# Nanobody substitutions against the reductase HsaB

The target was HsaB, the reductase subunit of a flavin-dependent monooxygenase from Streptomycetaceae; the sequence used may represent a single domain.

Target sequence: MAVDTNRFREFFGSFPTAVAIVTALDERNEPRGFTCNALTAVSAEPPLLSVCVDRRSQTLPALAHSGAFVVHVLAEGAQEASELFAGKSERKFAGRGWKPSSVAQGAPVLADIALAYAECSVVQRVEAGDHWIYIARVDGAAVFPRRPLLYHQRHYRVWSPAGQLTTLAR

The site centred on a helical stretch of the target (L60, P61 and L63 to S66). Around it lay strand residues A68, S121 to V123, R125, W132 and R137, and loop residues E27, R28, G67 and Q105.

The binder was a 118-residue nanobody (VHH), numbered sequentially along the chain and not by an antibody scheme.

Starting nanobody: QVQLVESGGGLVQPGGSLRLSCAASGFTLSNYYINWYRQVPGQGLEWVTSIFTDGSTIYADSVKGRFTVSRDNPKSTVSLQMNSLKPEDTGVYYCMALTTRRGIQRHWGQGTQVTVSS

Predicted structure:
């Protein structure tokens, strides 16, 4: 028998994660995006990652249209963007500077809130319960010297090395 | 060389049905996502449904339960069965083939008119 939803959420609430935002352009060239924390490295050769997309996501049509997306690993200080993109606001991109990716079919690059981002082409999608697993090839990437935004037990956290590591002499 | 041609549009009364077809030539359909869009007069392009290479589908909320997309890779066709048609379904319907292999390319059909009116 499978666990109930509360026990399932309790288990995954104990799992600390980074936070990500996935973006794409839709058929009207309008920016779309959503927050997720199910980002996984799949393969190095070829370079593949996966993201999970809720079956009810308003970004699914854009993924179907463009075949491409940018996934952003959020930097410390981006918690308001994380919450905005987790909802259904029509103002997710209002007043927000972004540039179209030349590699990912114009998908918005939100460089100012990212510690890293990957520009991706969809290779495959797999139906898995209430989500789709999107497997994508990484066609471009950037990494910045920033600290991550973390999520644990429904709270945003800032990475803080545990009491500043004691130097192991020598 | 790559070509998509829609057919099956027409005039139908509210509550009626139509079956659209998108015929592909010059490429191997099984390697392509197929998207359906519609252009409603006075409005922009609207996504309707997609069928992926593995046969899985997604639908716009406005058509869920009424429209069914399917593919027949041996015949190089994709079909859109439209039931319980409403006046707001009126528009020019386009299919679009998307490949992500060796770069992303889109190929569009020329469209077929669907008119739902009493």
């Amino acid at each position: 028998m499978a666990v109930d939803t509360n026990r399932f959420r309790e288990f995954f609430g104990s799992f600390p994660t980074a936070v990500a935002i996935v973006t794409a352009l839709d058929e009207r060239n309008e920016p779309r995006g959503f927050t997720c924390n199910a980002l996984t490295a799949v393969s190095a050769e070829p370079p593949l990652l996966s993201v999970c997309v809720d079956r009810r996501s308003q970004t699914l049509p854009a993924l179907a249209h463009s075949g491409a997306f940018v996934v952003h690993v959020l930097a410390e200080g981006a918690q308001e963007a994380s919450e905005l993109f987790a909802g259904k606001s029509e103002r997710k991109f209002a007043g927000r500077g972004w540039k179209p990716s030349s590699v990912a079919q114009g998908a918005p690059v939100l460089a100012d809130i990212a510690l890293a981002y990957a520009e991706c082409s969809v290779v495959q999608r797999v139906e898995a319960g209430d989500h789709w697993i999107y497997i994508a090839r990484v066609d471009g990437a950037a990494v910045f010297p920033r600290r991550p935004l973390l999520y644990h037990q429904r709270h945003y956290r800032v990475w803080s090395p545990a009491g500043q590591l004691t130097t192991l002499a020598r | 060389q790559v070509q998509l041609v829609e057919s099956g549009g027409g005039l139908v009364q509210p509550g009626g049905s139509l079956r659209l077809s998108c015929a592909a030539s010059g490429f191997t359909l099984s390697n392509y996502y197929i998207n359906w869009y519609r252009q409603v007069p006075g409005q922009g392009l609207e996504w309707v449904t997609s069928i992926f290479t593995d046969g899985s589908t997604i639908y716009a909320d406005s058509v869920k339960g009424r429209f069914t997309v399917s593919r027949d890779n041996p015949k190089s066709t994709v079909s859109l069965q439209m039931n319980s048609l409403k006046p707001e379904d009126t528009g020019v319907y386009y299919c679009m083939a998307l490949t992500t292999r060796r770069g992303i390319q889109r190929h569009w059909g020329q469209g077929t008119q669907v008119t739902v009116s009493s």

All structures and changes in binding described here were computed, and none was checked by experiment. Each variant was made from the best design so far, called the template, and compared with it. All substitutions were in the nanobody.

## 1. R106F

R106F was predicted to diminish binding. In the template, this CDR3 arginine hydrogen-bonded to the backbone of target H65 and to target Q105. A phenylalanine side chain can make neither bond, which probably explains the result, although the variant could not be placed reliably on the target.

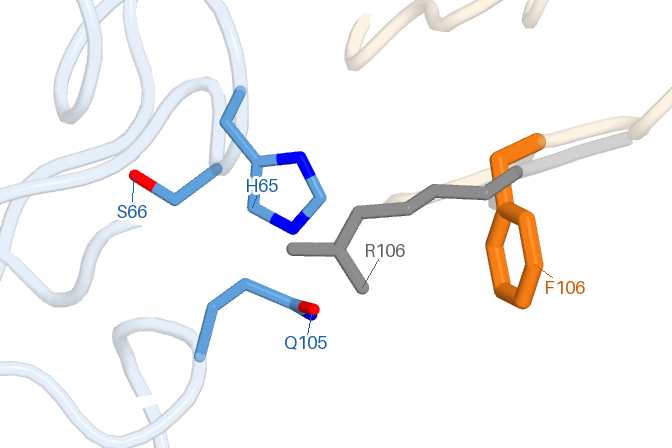
R106F near target H65, S66 and Q105, overlaid on the template pose, with the old side chain gray, the new one orange and target residues blue. These views use one predicted model apiece and draw its polar contacts as dashes; the text follows the consensus of the predictions, so the two can differ.

## 2. N35L+I104V

With N35L+I104V, computed binding went down. N35 in CDR1 had packed against target A64 and hydrogen-bonded to its backbone, while I104 in CDR3 rested on target A68 and Q105. Leucine lacks the bonding amide and valine has less reach than isoleucine, so either could have been responsible. No dependable pose emerged.

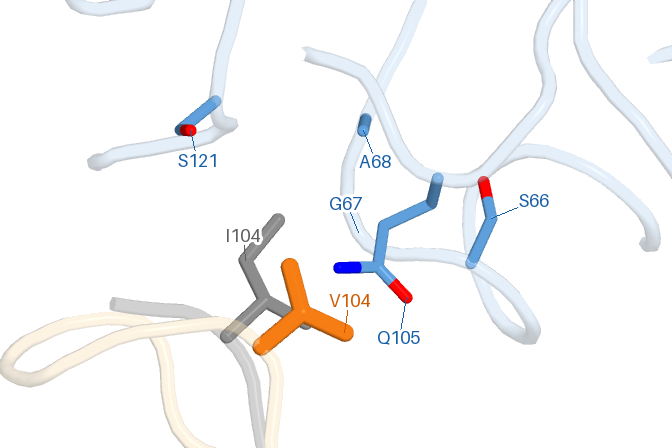
I104V overlaid on the template pose, near target A68, Q105 and S121.

## 3. S50H+G103Y

The modelled interface deteriorated with S50H+G103Y. S50 in CDR2 had only grazed target A64, and G103 in CDR3 had no consistent contact. Both replacements were much larger and may have caused crowding, but the old contacts offered little explanation and the new ones were uncertain.

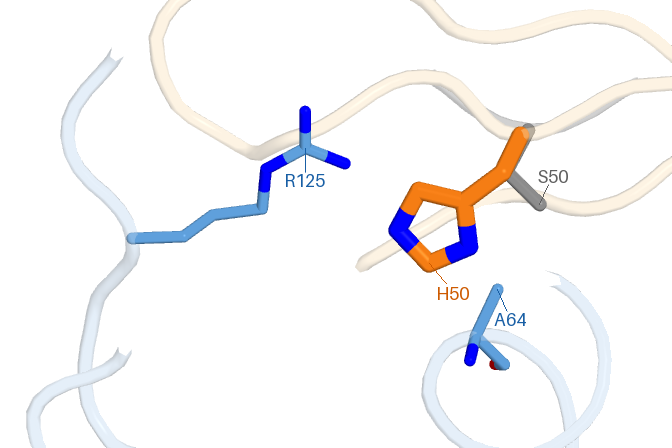
S50H overlaid on the template pose, beside target A64 and R125.

## 4. N35H

Predicted binding was weaker for N35H, and its position on the target was unresolved. Histidine can donate a hydrogen bond, but its ring is bulkier than the asparagine amide and holds the donor elsewhere. Polarity alone was apparently not enough to satisfy the backbone of target A64.

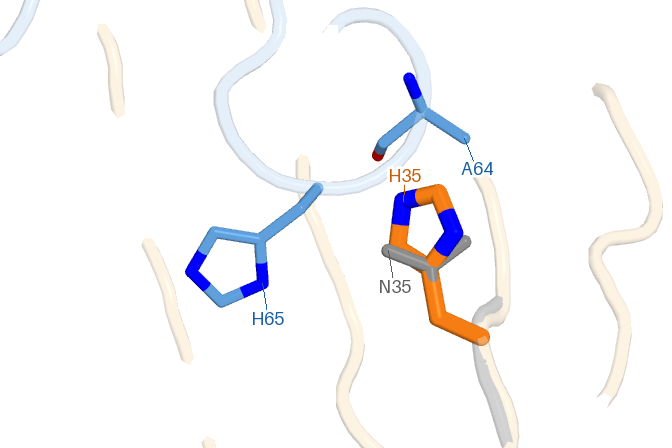
N35H next to target A64 and H65, overlaid on the template pose.

## 5. F52R+L98P

F52R+L98P lowered computed binding. F52 in CDR2 had lain against target A64 and R125, and L98 in CDR3 had brushed target A64 to G67. The new arginine might have been repelled by target R125, or proline might have distorted CDR3. The complex was too uncertain to distinguish these possibilities.

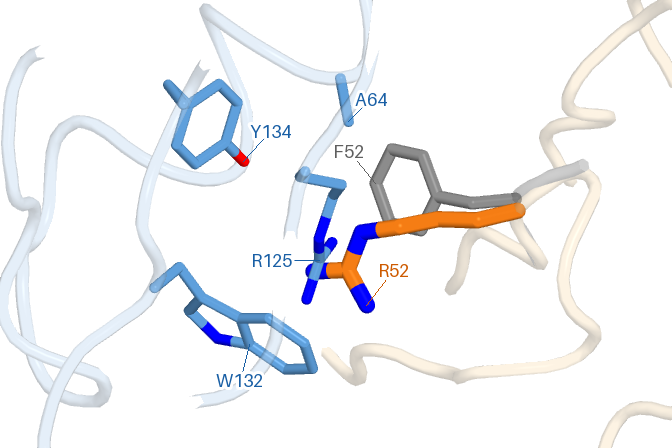
F52R overlaid on the template pose, with target A64, R125, W132 and Y134.

## 6. I58N+L98T

I58N+L98T was predicted to weaken binding and gave no trustworthy pose. I58 in CDR2 had packed against target L60, a hydrophobic pairing that asparagine would be expected to serve poorly. Threonine also shortened the side chain at 98, near the target helix, so the loss could not be assigned to either substitution.

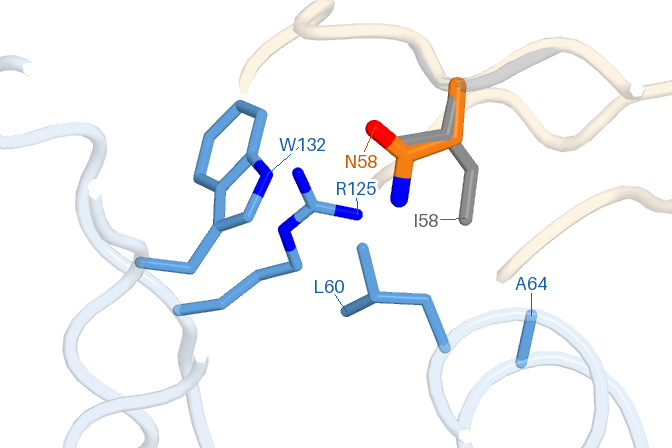
I58N among target L60, A64, R125 and W132, overlaid on the template pose.

## 7. N35V

Computed binding fell with N35V, and the binding geometry was left in doubt. Valine is close to asparagine in size but cannot hydrogen-bond through its side chain to target A64. Together with N35H, this suggested that the position needed both the shape and the polarity of the amide.

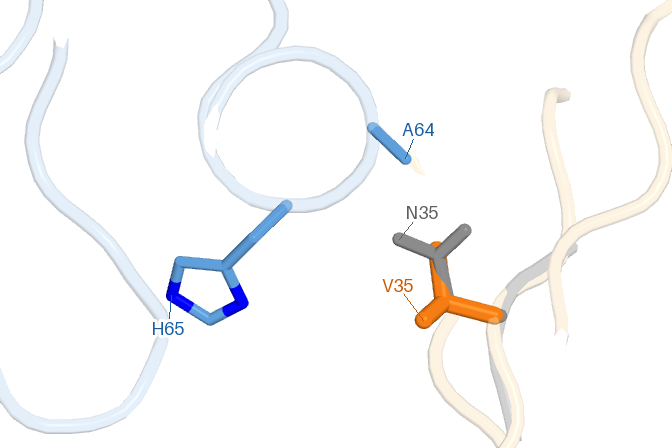
N35V overlaid on the template pose, beside target A64 and H65.

## 8. S50T+I104T

S50T+I104T gave weaker predicted binding. Threonine added a methyl group at 50, close to target A64, and put a smaller, more polar residue where I104 had met target A68 and Q105. Crowding at the first position or poorer packing at the second was plausible, but no reliable structure supported either.

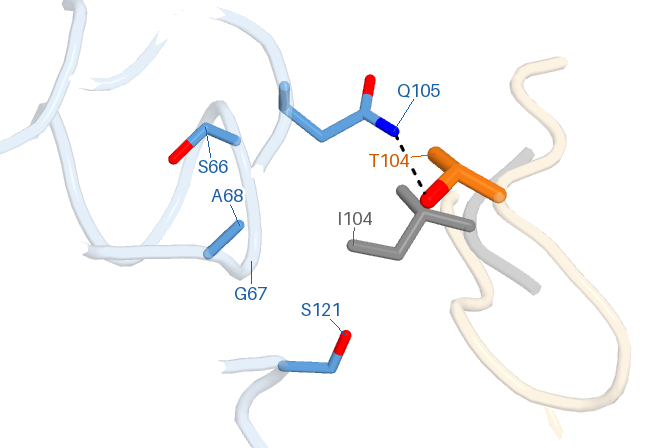
I104T with target S66, G67, A68, Q105 and S121.

## 9. F52D

For F52D, the modelled interface deteriorated. Aspartate could in principle pair with target R125, but no credible pose showed such a salt bridge. The broad nonpolar ring that had covered target A64 and R125 was probably worth more than a complementary charge.

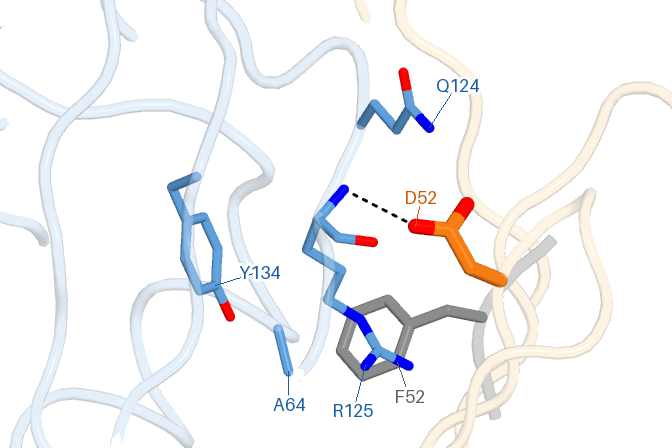
F52D near target A64, Q124, R125 and Y134.

## 10. F52Y

F52Y was also predicted to diminish binding. Tyrosine kept the ring that had packed on target A64 and R125 and added only a hydroxyl. That group may have lacked room or a bonding partner, though the variant's placement was too uncertain to tell. The starting nanobody remained the template.

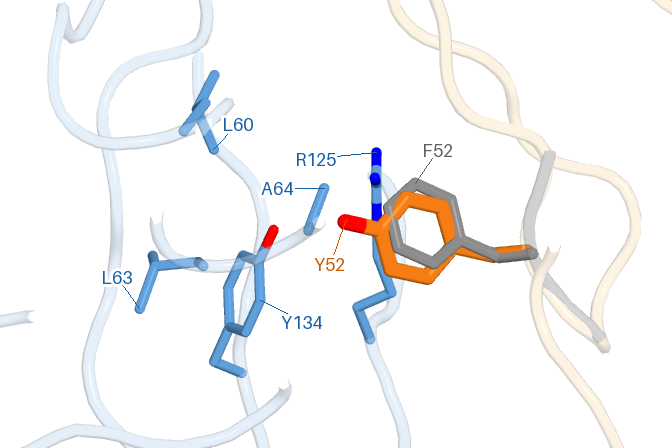
F52Y overlaid on the template pose, with target L60, L63, A64 and R125.

## 11. R106K

R106K was predicted to boost binding. Lysine kept the hydrogen bond to the backbone of target H65, gave up the one to target Q105, and packed against target S66. Elsewhere in CDR3, L98 now packed on target G67, and the backbone of T100 hydrogen-bonded to target R137.

The slimmer side chain may have let the loop settle closer while still supplying the donor that phenylalanine lacked. The bond to target Q105 was evidently dispensable. This variant became the template.

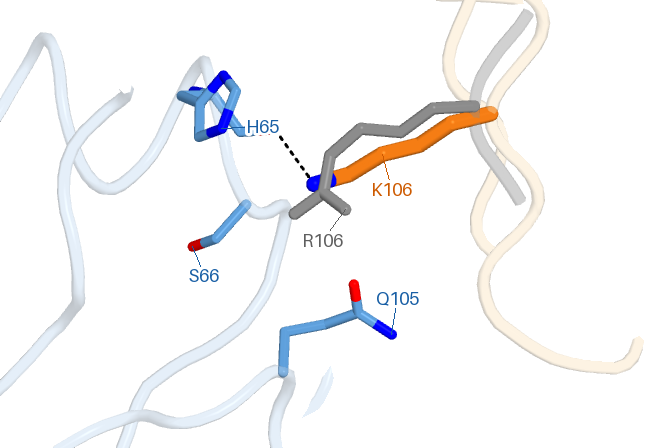
R106K with target H65, S66 and Q105.

## 12. I58L+K106F

Computed binding went down sharply with I58L+K106F, and no reliable pose was found. In this template, I58 made only glancing contact with target L60, A64 and R125, whereas K106 bonded to the backbone of target H65 and packed on S66. Losing that donor fitted the R106F result, although the altered branching at 58 could also have contributed.

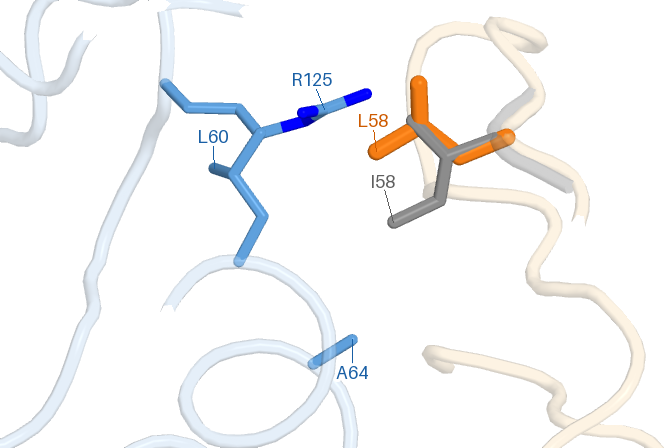
I58L overlaid on the template pose, near target L60, A64 and R125.

## 13. N35I

Predicted binding was far weaker with N35I. The template's asparagine still hydrogen-bonded to the backbone of target A64, which an isoleucine side chain cannot do. The new contacts could not be established, but the result agreed with the leucine, histidine and valine variants in pointing to a specific need for the amide.

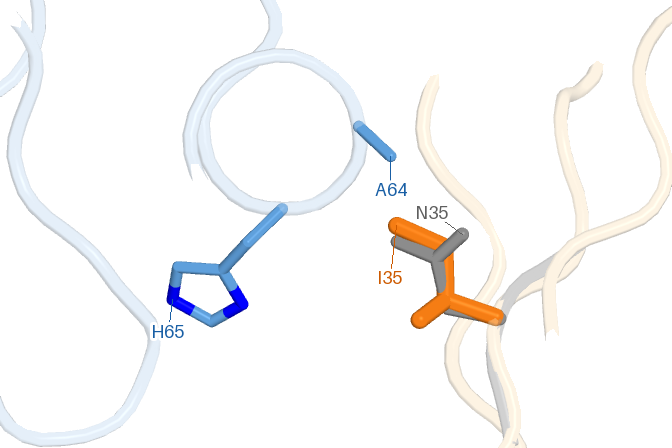
N35I beside target A64 and H65, overlaid on the template pose.

## 14. L29F+R102D

The modelled interface improved greatly with L29F+R102D. Neither position 29 in CDR1 nor 102 in CDR3 made steady contact with the target, before or after. The gains appeared elsewhere: nanobody Y33 packed on target A64 and hydrogen-bonded to its backbone, and I58 packed on target W132.

Phenylalanine may have reshaped CDR1 from within, or the charge reversal may have altered CDR3 or its long-range electrostatics. The contacts did not reveal which mattered. Both substitutions joined R106K in the template.

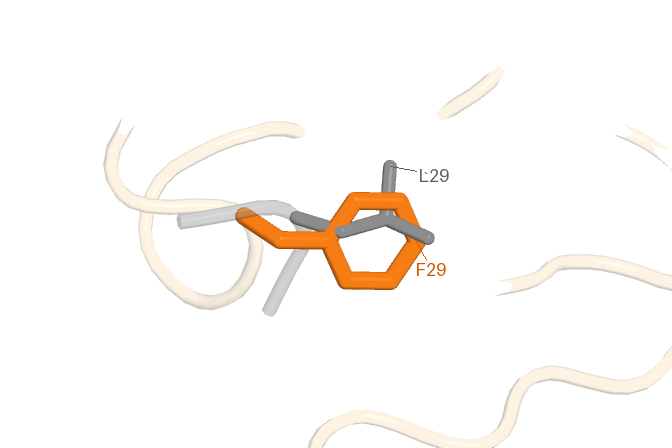
L29F, with no target residue close enough to be drawn.

## 15. S56R+L98N

S56R+L98N was predicted to diminish binding severely. In this template, S56 in CDR2 hydrogen-bonded to target R125 and packed on W132, while L98 lay against target S66 and G67. Arginine would bring bulk and a like charge close to target R125, and asparagine would replace a nonpolar packing surface. Either could have mattered, and the resulting complex was poorly defined.

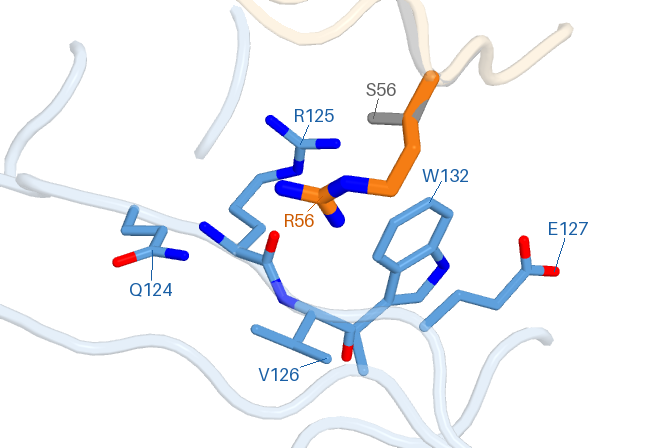
S56R overlaid on the template pose, with target Q124 to E127 and W132.

## 16. S50G+S56Y

With S50G+S56Y, computed binding dropped steeply and the pose was unreliable. Glycine removed the side chain that had lightly touched target A64 and may have loosened CDR2. Tyrosine may have been too large for the serine's place beside target R125 and W132. Both bulky replacements at 56 had therefore fared badly, though neither was tested alone.

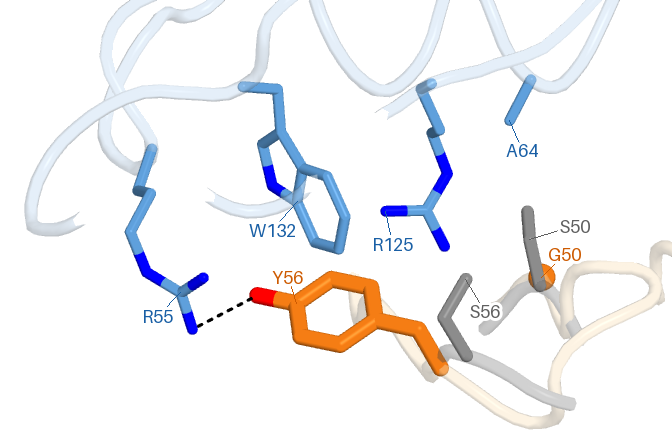
S50G and S56Y with target R55, A64, R125 and W132.

## 17. T28I+T53Q

Predicted binding was much stronger with T28I+T53Q. Nanobody position 28 in CDR1 had no steady target contact as either residue. In CDR2, T53 had none either, and the longer Q53 just reached target R125. Nanobody Y33 gained packing against R125, while S56 lost its hydrogen bond to it.

These modest changes did not clearly account for so large a gain, which may have reflected a shift in the CDR loops. Both substitutions were kept, with their separate contributions unknown.

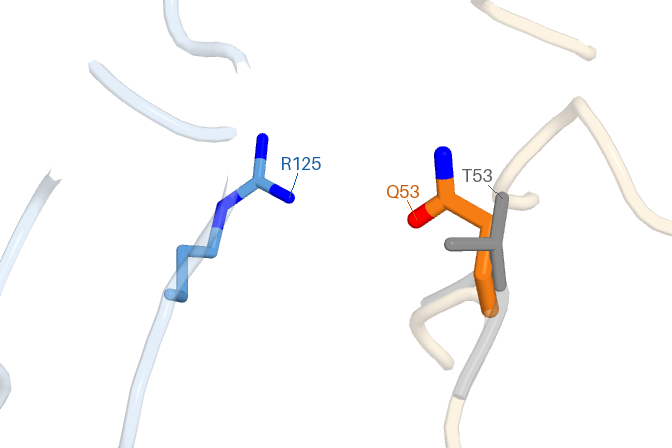
T53Q beside target R125.

## The resulting design

The best design was T28I+L29F+T53Q+R102D+R106K. Its predicted binding was far stronger than that of the starting nanobody, and its interface was modelled with confidence.

Final nanobody: QVQLVESGGGLVQPGGSLRLSCAASGFIFSNYYINWYRQVPGQGLEWVTSIFQDGSTIYADSVKGRFTVSRDNPKSTVSLQMNSLKPEDTGVYYCMALTTRDGIQKHWGQGTQVTVSS

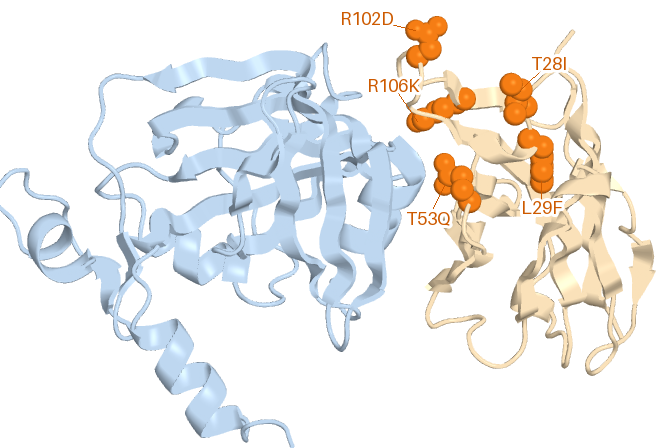
The final complex, with the target pale blue, the nanobody pale orange and the side chains that differ from the start as orange spheres.

## What the predictions favored

The predictions favored a binder that hydrogen-bonded to the backbone of the target helix, with Y33 and N35 engaging target A64 and K106 engaging target H65. Asparagine outperformed every replacement tried at 35. At 106, a slender donor was preferred: lysine did better than arginine, and phenylalanine did worse. Phenylalanine was favored at 52, against target A64 and R125, over charged residues and even tyrosine.

Further packing came from S56 and I58 on target W132, L98 on target G67, and I104 on target A68, Q105 and S121. Keeping 50 and 56 as serines and 58, 98 and 104 as large aliphatic residues looked safest, although these positions were only changed in pairs.

Other contacts were never tested by substitution. T100 packed on target S121 and V122 and hydrogen-bonded to V122 and R137. In the framework, Y37, L45, W47 and W108 together engaged target E27, R28, P61 and H65.

The largest predicted gains came from paired substitutions at the edge of the interface or away from it, at 28 with 53 and at 29 with 102. The models favored exploring such positions while avoiding replacement of N35 or F52, loss of the donor at 106 and, more tentatively, bulk at 56.